Student: A phenylalanine sits amid a helical patch on our target, an Acinetobacter protein containing a lysozyme inhibitor LprI N-terminal domain.

The target, possibly just one domain, is: MSNQDQEKFILMPAELSLETATKRAEEQLAENFGIFKNMNRYCTEQELTRQKSRWIEKRAGELQDQYRALVKVVGRTSC

The starting antibody Fv is: VH: EVKLLESGGGLVKPGGSLKLSCTASGIDISKYYMSWVRQIPEKRLEWVASIDLQGDAFYPDSVAGRFTISRDNVRNILYLQMSSLRSEDTALYYCARSGSISYWGQGTLVTVSS VL: DIVMTQAAFSNPVTLGTSASISCRSTKSLLYNDGNTYLYWYLQKPGQSPQLLIYQLSNRASGVPNRFSSSGSGTDFTLRISRVEAEDVGVYYCAQALELPYTFGGGTKLEIK

The two are predicted to dock like this:
């Protein structure tokens, strides 16, 4: 019996909060904003604002989903 | 730890072609925008190409139609196919995780000379 | 295209004193969402560029708080308090507001 059979588990929050995921999504969009504007270059400013909000919301959900998959593979939920 | 390692640079004649590779570890490049940025020695940095999450590519006019960014998600490799090379394409070529451009490789040197 | 302009050299500074590096853009980088799409990079001798500041004033991870950045929509300043020997290198500003992404020509930090 080796210690490799007793993998250390890591106590992790059960979820990535929506607030944290949204902030991360906003940072990622800002870092790629020129591409985002180019993809939406025919939008009015109002349409672009809506597309930005939708992108952030979708990306935040993706980050939460990726976090859930990580927690199931490598760690146990806490509190 | 994220590591990006460029390769494939070298000496090529004007009008020639070269394919650069960027091997990534510690990051799944299919999940991020990725970029190529070049630097003429001791001169300005120039954005050269980006690829988004869907595989759509973006280029400045200086290389549009001559360069193609692509990636192999299975091997986790980013590519830059360069054709119709000119002397002004001589530079150190970095691959970078786009967006932040906070993870840069060490660069691979491309020299275009007769 | 948005042109980013920097002087090639800073005013020389003594170790332990403050330095300022200026950058100007030909178009406002302040967008109607309240964000300013201005970035600072440091390239130390023999190294690839590394991010210092994103979105005008936010320090990248691991960057000491002696680095700060401020500005208007077109005029930007990176300040380095208490300059250290490890701060030597070339500082680039860059914009990510629109394609093509563009960099300034770089400012070499000089120490007396």
């Amino acid at each position: 019996m080796s210690n490799q059979d007793q993998e250390k588990f890591i106590l992790m929050p059960a979820e990535l909060s929506l607030e944290t995921a949204t902030k991360r999504a906003e940072e990622q969009l800002a870092e790629n904003f020129g591409i985002f504007k180019n993809m939406n270059r025919y939008c009015t400013e109002q349409e672009l604002t809506r597309q930005k909000s939708r992108w952030i919301e979708k990306r935040a959900g993706e980050l939460q989903d990726q976090y859930r998959a990580l927690v199931k593979v490598v760690g146990r939920t806490s509190c | 730890e994220v590591k990006l390692l460029e390769s494939g640079g070298g000496l090529v004649k004007p009008g020639g072609s070269l394919k650069l590779s960027c091997t990534a570890s510690g990051i799944d490049i299919s999940k991020y925008y990725m970029s190529w940025v070049r630097q003429i020695p001791e001169k300005r940095l120039e954005w050269v190409a980006s690829i988004d999450l869907q595989g759509d590519a973006f280029y400045p006019d200086s290389v549009a139609g001559r360069f193609t960014i692509s990636r192999d998600n299975v091997r986790n490799i980013l590519y830059l196919q360069m054709s119709s090379l000119r002397s002004e394409d001589t530079a150190l070529y970095y691959c970078a995780r786009s967006g932040s451009i906070s993870y840069w490789g060490q660069g691979t040197l491309v020299t275009v000379s007769s | 295209d948005i042109v980013m302009t920097q002087a090639a050299f800073s005013n020389p500074v003594t170790l332990g004193t403050s330095a300022s590096i200026s950058c100007r853009s030909t178009k406002s980088l302040l967008y109607n969402d309240g964000n300013t799409y201005l970035y600072w990079y440091l390239q130390k001798p023999g190294q690839s560029p590394q991010l210092l500041i994103y979105q005008l004033s936010n320090r990248a991870s691991g960057v000491p708080n002696r680095f700060s950045s401020s500005g208007s929509g077109t005029d930007f300043t990176l300040r380095i308090s208490r300059v250290e020997a490890e701060d030597v290198g070339v500082y680039y500003c860059a914009q990510a507001l629109e394609l093509p992404y563009t960099f300034g020509g770089g400012t070499k930090l000089e120490i007396k």

Tutor: All structures and binding effects here are inferred by computation, not observed. That phenylalanine is F33. Target residues have no prefix, while H: and L: mark the antibody's heavy and light chains, numbered sequentially.

Student: H:F58 in CDR-H2 rests against I35 and M39. Is H:F58V likely to hurt binding?

Tutor: No, predicted binding stays about the same. Valine loses M39 but keeps I35, perhaps enough hydrophobic contact here. The start remains the working design.

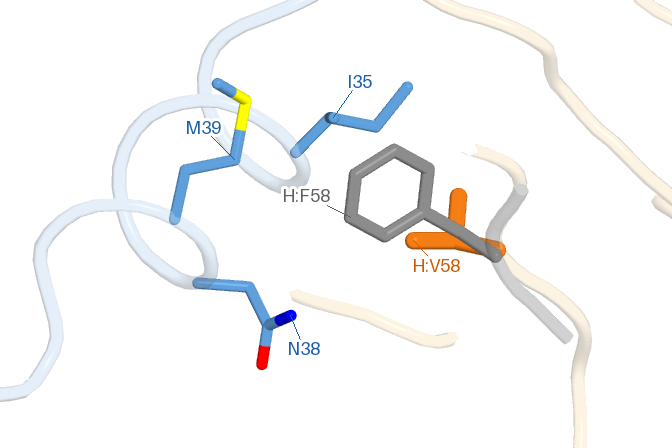
H:F58V near I35, N38 and M39, with the old side chain gray, the new one orange and target residues blue. In every panel, a dashed line is a polar contact in that particular model; the discussion ignores those that don't recur across predictions.

Student: H:R97 in CDR-H3 grazes E31. Which way does binding move with H:R97E?

Tutor: Downward, in the prediction, and no reliable pose emerges. A negative charge near E31 may be repelled.

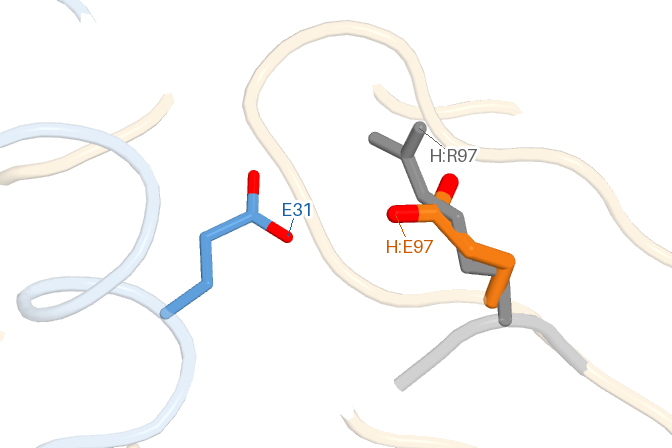
H:R97E near E31.

Student: L:E98 in CDR-L3 forms a salt bridge with K37. Would L:E98Y improve on the working design?

Tutor: No, it's a lateral move in predicted binding. Tyrosine only brushes G34 and K37, but new heavy-chain contacts with E31 and R59 may offset the lost bridge.

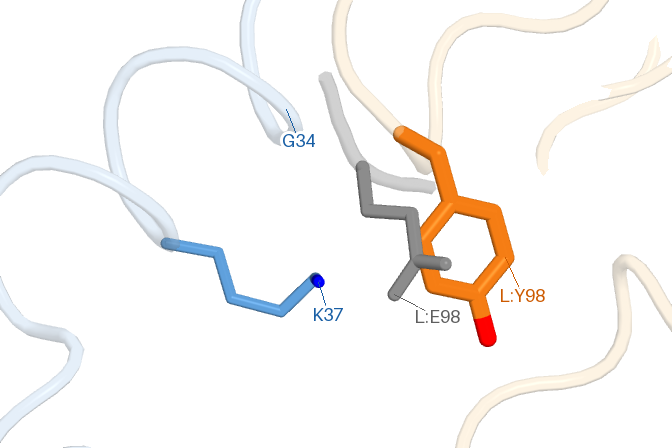
L:E98Y near G34 and K37.

Student: Next door, L:L99 nestles against G34, I35 and N38. Is L:L99F an improvement or a regression?

Tutor: A predicted regression, with no dependable placement. The ring may be too bulky so close to the helix.

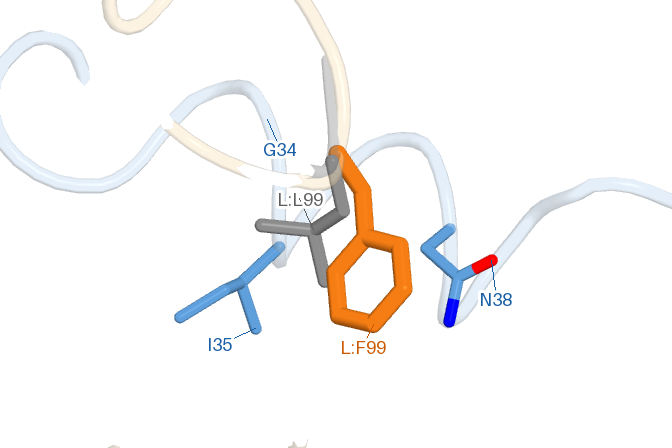
L:L99F near G34, I35 and N38.

Student: L:Y37 in CDR-L1 lies against A30 and F33. Should L:Y37M weaken the interaction?

Tutor: Yes, it likely does, and the pose becomes uncertain. Flexible methionine may be a poor substitute for a flat ring against F33.

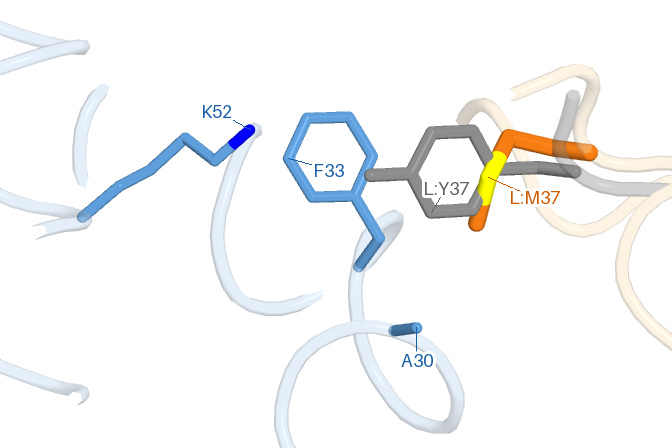
L:Y37M near A30, F33 and K52.

Student: H:K31 in CDR-H1 just reaches R59 and Q66. Where does H:K31F take binding?

Tutor: Upward, as computed, so it joins the working design. Phenylalanine packs against Q66, and its backbone hydrogen-bonds to Q28 and R59. Removing a positive charge near R59 may help the loop settle.

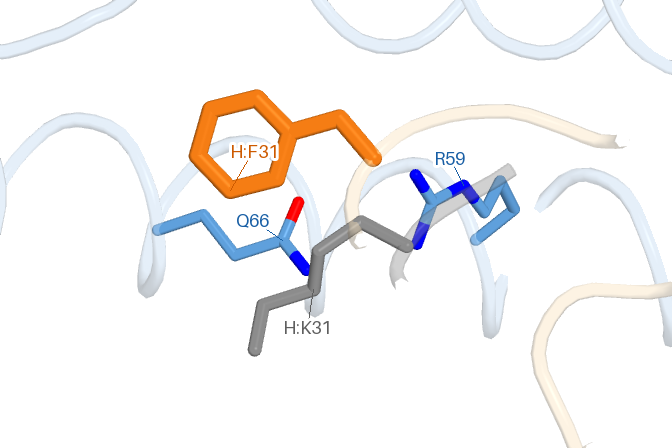
H:K31F near R59 and Q66.

Student: Back to H:F58, over I35 and M39. Would H:F58W give us a better binder?

Tutor: No, a predicted setback. Tryptophan touches the same residues, so contacts don't explain it; its bulk may fit awkwardly.

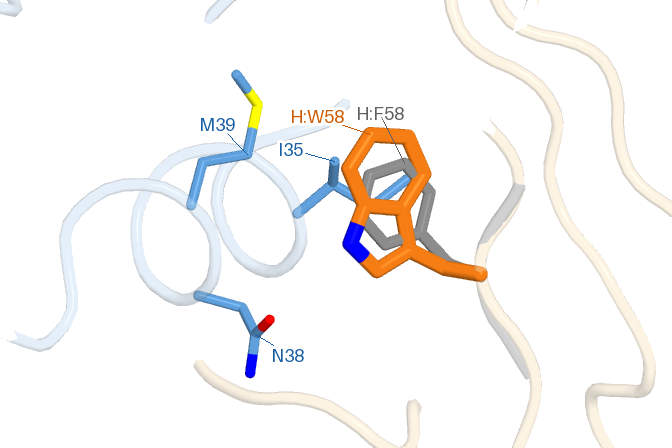
H:F58W near I35, N38 and M39.

Student: L:L97 in CDR-L3 leans on F33. Is L:L97R a step forward or back?

Tutor: A large step back in predicted binding, without a trustworthy pose. Arginine puts charge against hydrophobic F33 and near positive K37, both plausibly costly.

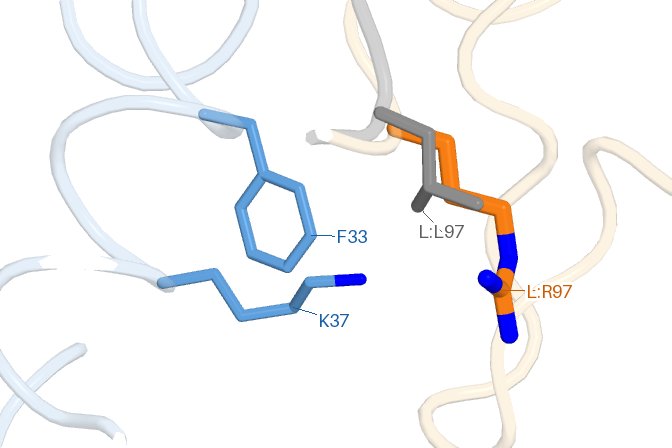
L:L97R near F33 and K37.

Student: L:D33 pairs with K52, and L:Y37 covers A30 and F33. Are L:D33S and L:Y37I together likely to hurt?

Tutor: Yes, predicted binding drops. Serine makes no lasting contact, isoleucine keeps only A30, and L:Y31 and L:N32 lose their hydrogen bonds to E45. Neither swap is isolated, though losing the ring echoes L:Y37M.

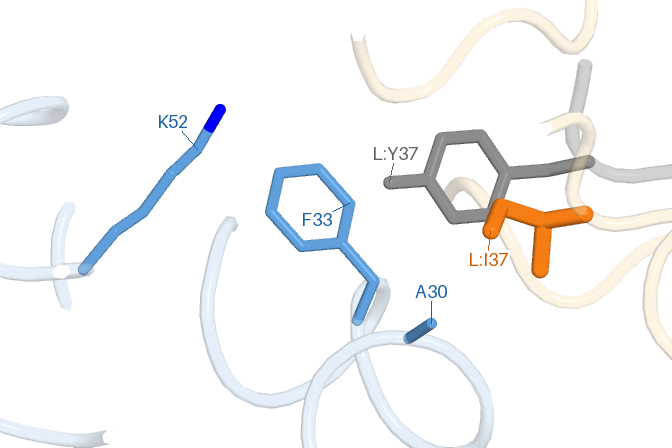
L:Y37I near A30, F33 and K52.

Student: And which direction does H:F58S go, replacing the ring on I35 and M39?

Tutor: Down, by prediction. Small, polar serine scarcely reaches I35. With valine tolerated earlier and tryptophan disfavored, this spot seems to suit a moderately sized hydrophobe.

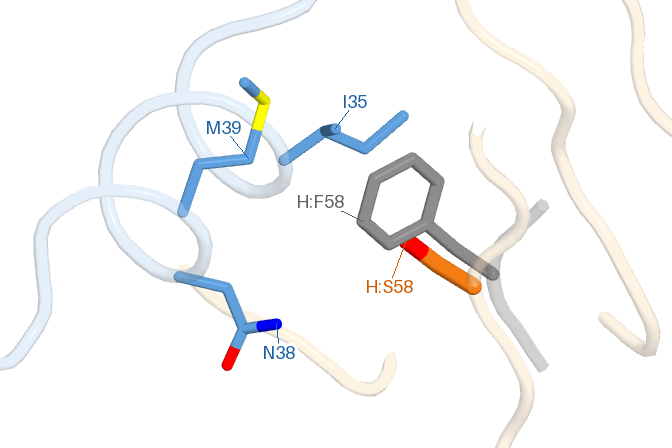
H:F58S near I35, N38 and M39.

Student: In the current working design, H:R97 forms a salt bridge with E31. Would H:R97E be an upgrade here?

Tutor: No, a computed setback. Glutamate holds no contact, and new ones elsewhere, including H:S100 on E27, don't compensate. Repulsion from E31 would fit both attempts.

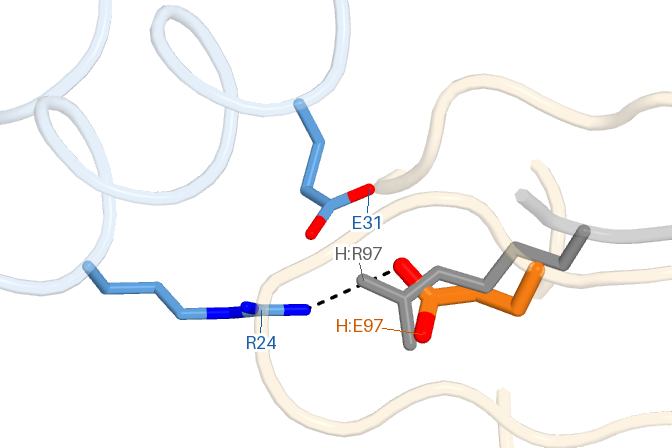
H:R97E near R24 and E31.

Student: H:Y33 in CDR-H1 presses on N32 and I35. Is H:Y33R a gain or a loss?

Tutor: A large predicted loss, with no convincing arrangement of the complex. Charged, flexible arginine probably cannot reproduce the ring's packing.

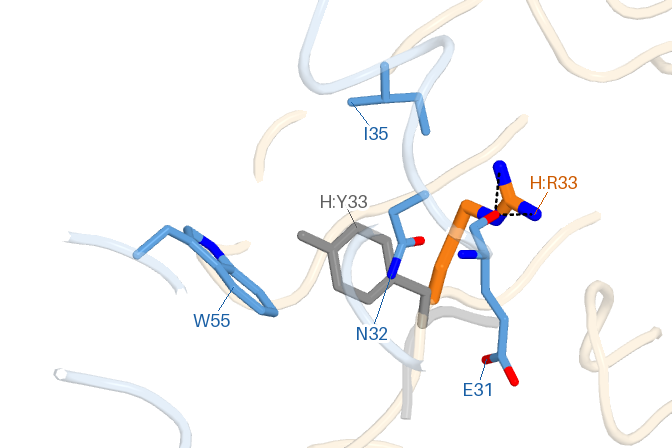
H:Y33R near E31, N32, I35 and W55.

Student: L:N35 in CDR-L1 has no stable contact, while L:L97 touches F33. Would L:N35I with L:L97Y harm binding?

Tutor: No, the pair is expected to help, and both enter the working design. Isoleucine skims A30, and tyrosine packs on F33 and K37, although the hydrogen bonds from H:F31 to R59 and L:N32 to E45 disappear. Broader packing may explain the gain, but neither swap alone can be credited.

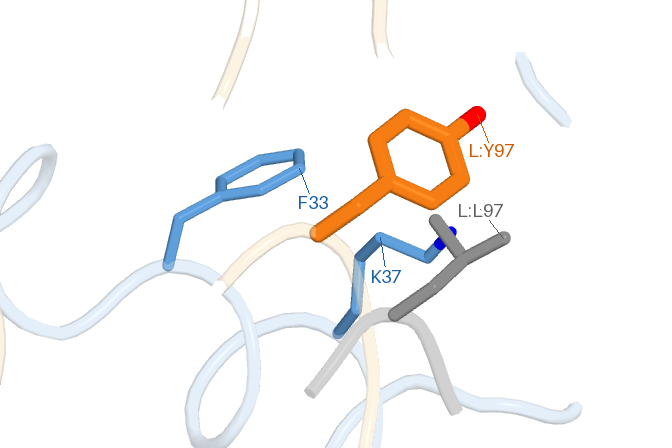
L:L97Y near F33 and K37.

Student: H:I101 in CDR-H3 makes no persistent target contact. How does binding shift with H:I101F?

Tutor: Upward, in the model, and the swap is kept. Phenylalanine also stays off the target, so the effect is presumably indirect, perhaps through loop shape. H:S98 now hydrogen-bonds to E31, H:S100 packs against it, and H:F31 regains R59, while H:R97 loses its salt bridge.

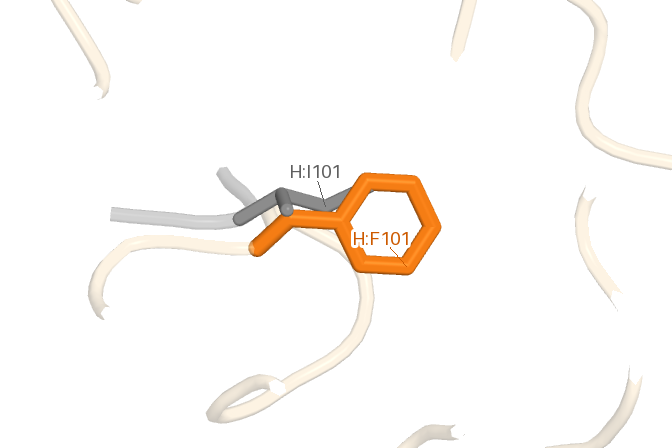
H:I101F, with no target residue close enough to draw.

Student: H:D52 in CDR-H2 lightly touches M39. Would the H:D52E variant do better?

Tutor: No, predicted binding is level, so aspartate stays. Glutamate loses that touch, which probably contributes little.

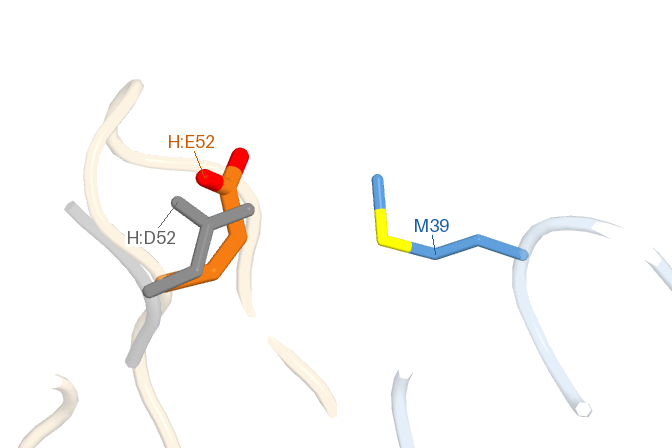
H:D52E near M39.

Student: H:F31 now packs on L63 and Q66, its backbone bonded to Q28 and R59. Is H:F31H better or worse?

Tutor: Neither; it is predicted to perform on par, and phenylalanine stays. Histidine loses L63 but retains Q66 and the backbone bonds, suggesting that either ring serves.

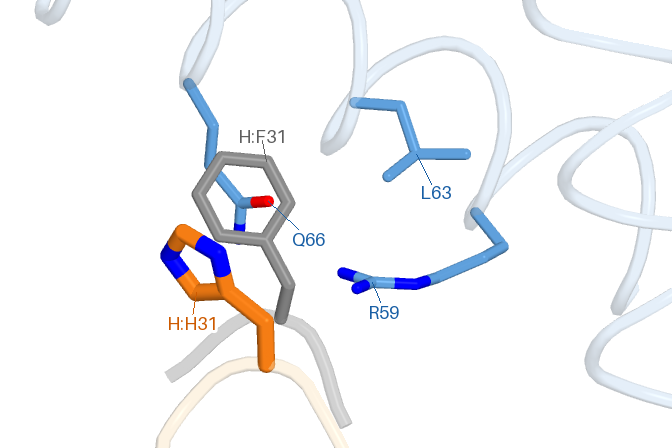
H:F31H near R59, L63 and Q66.

Student: L:I35 only skims A30. Is L:I35P likely to do damage?

Tutor: No, modelled binding holds about steady, and isoleucine remains. Proline loses A30, and the bridge from L:D33 to K52 goes too, so neither contact appears essential here.

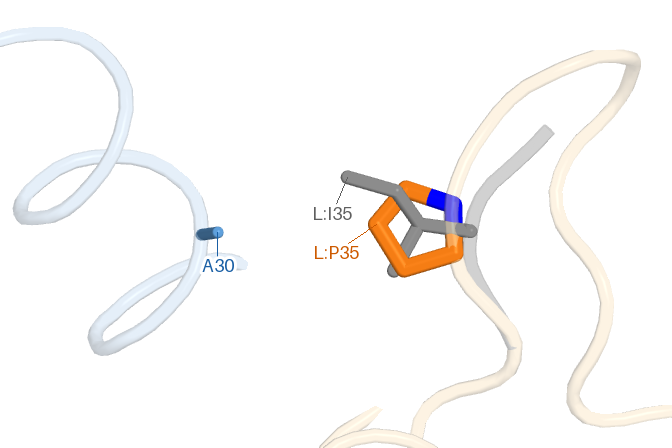
L:I35P near A30.

Student: Which design comes out best overall?

Tutor: The one carrying H:K31F, H:I101F, L:N35I and L:L97Y. It is predicted to bind far better than the start, with a confidently modelled interface.

Its sequence is: VH: EVKLLESGGGLVKPGGSLKLSCTASGIDISFYYMSWVRQIPEKRLEWVASIDLQGDAFYPDSVAGRFTISRDNVRNILYLQMSSLRSEDTALYYCARSGSFSYWGQGTLVTVSS VL: DIVMTQAAFSNPVTLGTSASISCRSTKSLLYNDGITYLYWYLQKPGQSPQLLIYQLSNRASGVPNRFSSSGSGTDFTLRISRVEAEDVGVYYCAQAYELPYTFGGGTKLEIK

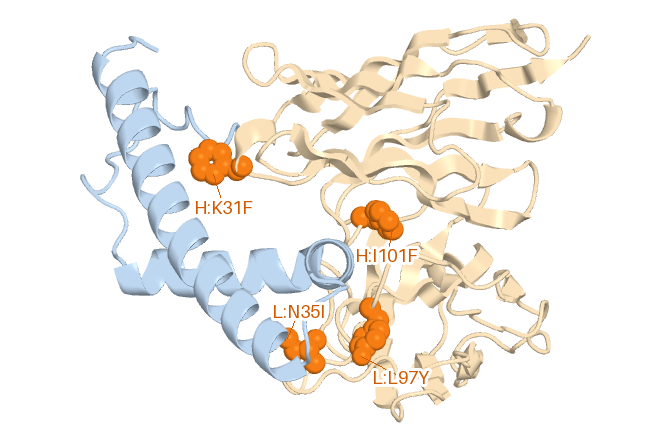
The final complex, with the target pale blue, the binder pale orange and side chains that differ from the start as orange spheres.

Student: So what does this target want from a binder?

Tutor: The predictions favor close packing along the helix from A30 to M39. That means rings at H:33, against N32, I35 and W55, and at L:37, against A30 and F33. They favor leucine over phenylalanine at L:99, a medium hydrophobe at H:58, and an uncharged packing residue at L:97, where tyrosine succeeds alongside L:N35I. Around that core, a ring suits H:31 near Q66, and phenylalanine at H:101 seems to help CDR-H3 meet E31.

The salt bridges to K37 and K52 each look dispensable. What the predictions disfavor most is arginine at H:33 or L:97. They also argue against glutamate at H:97, losing the ring at L:37, and either tryptophan or serine at H:58.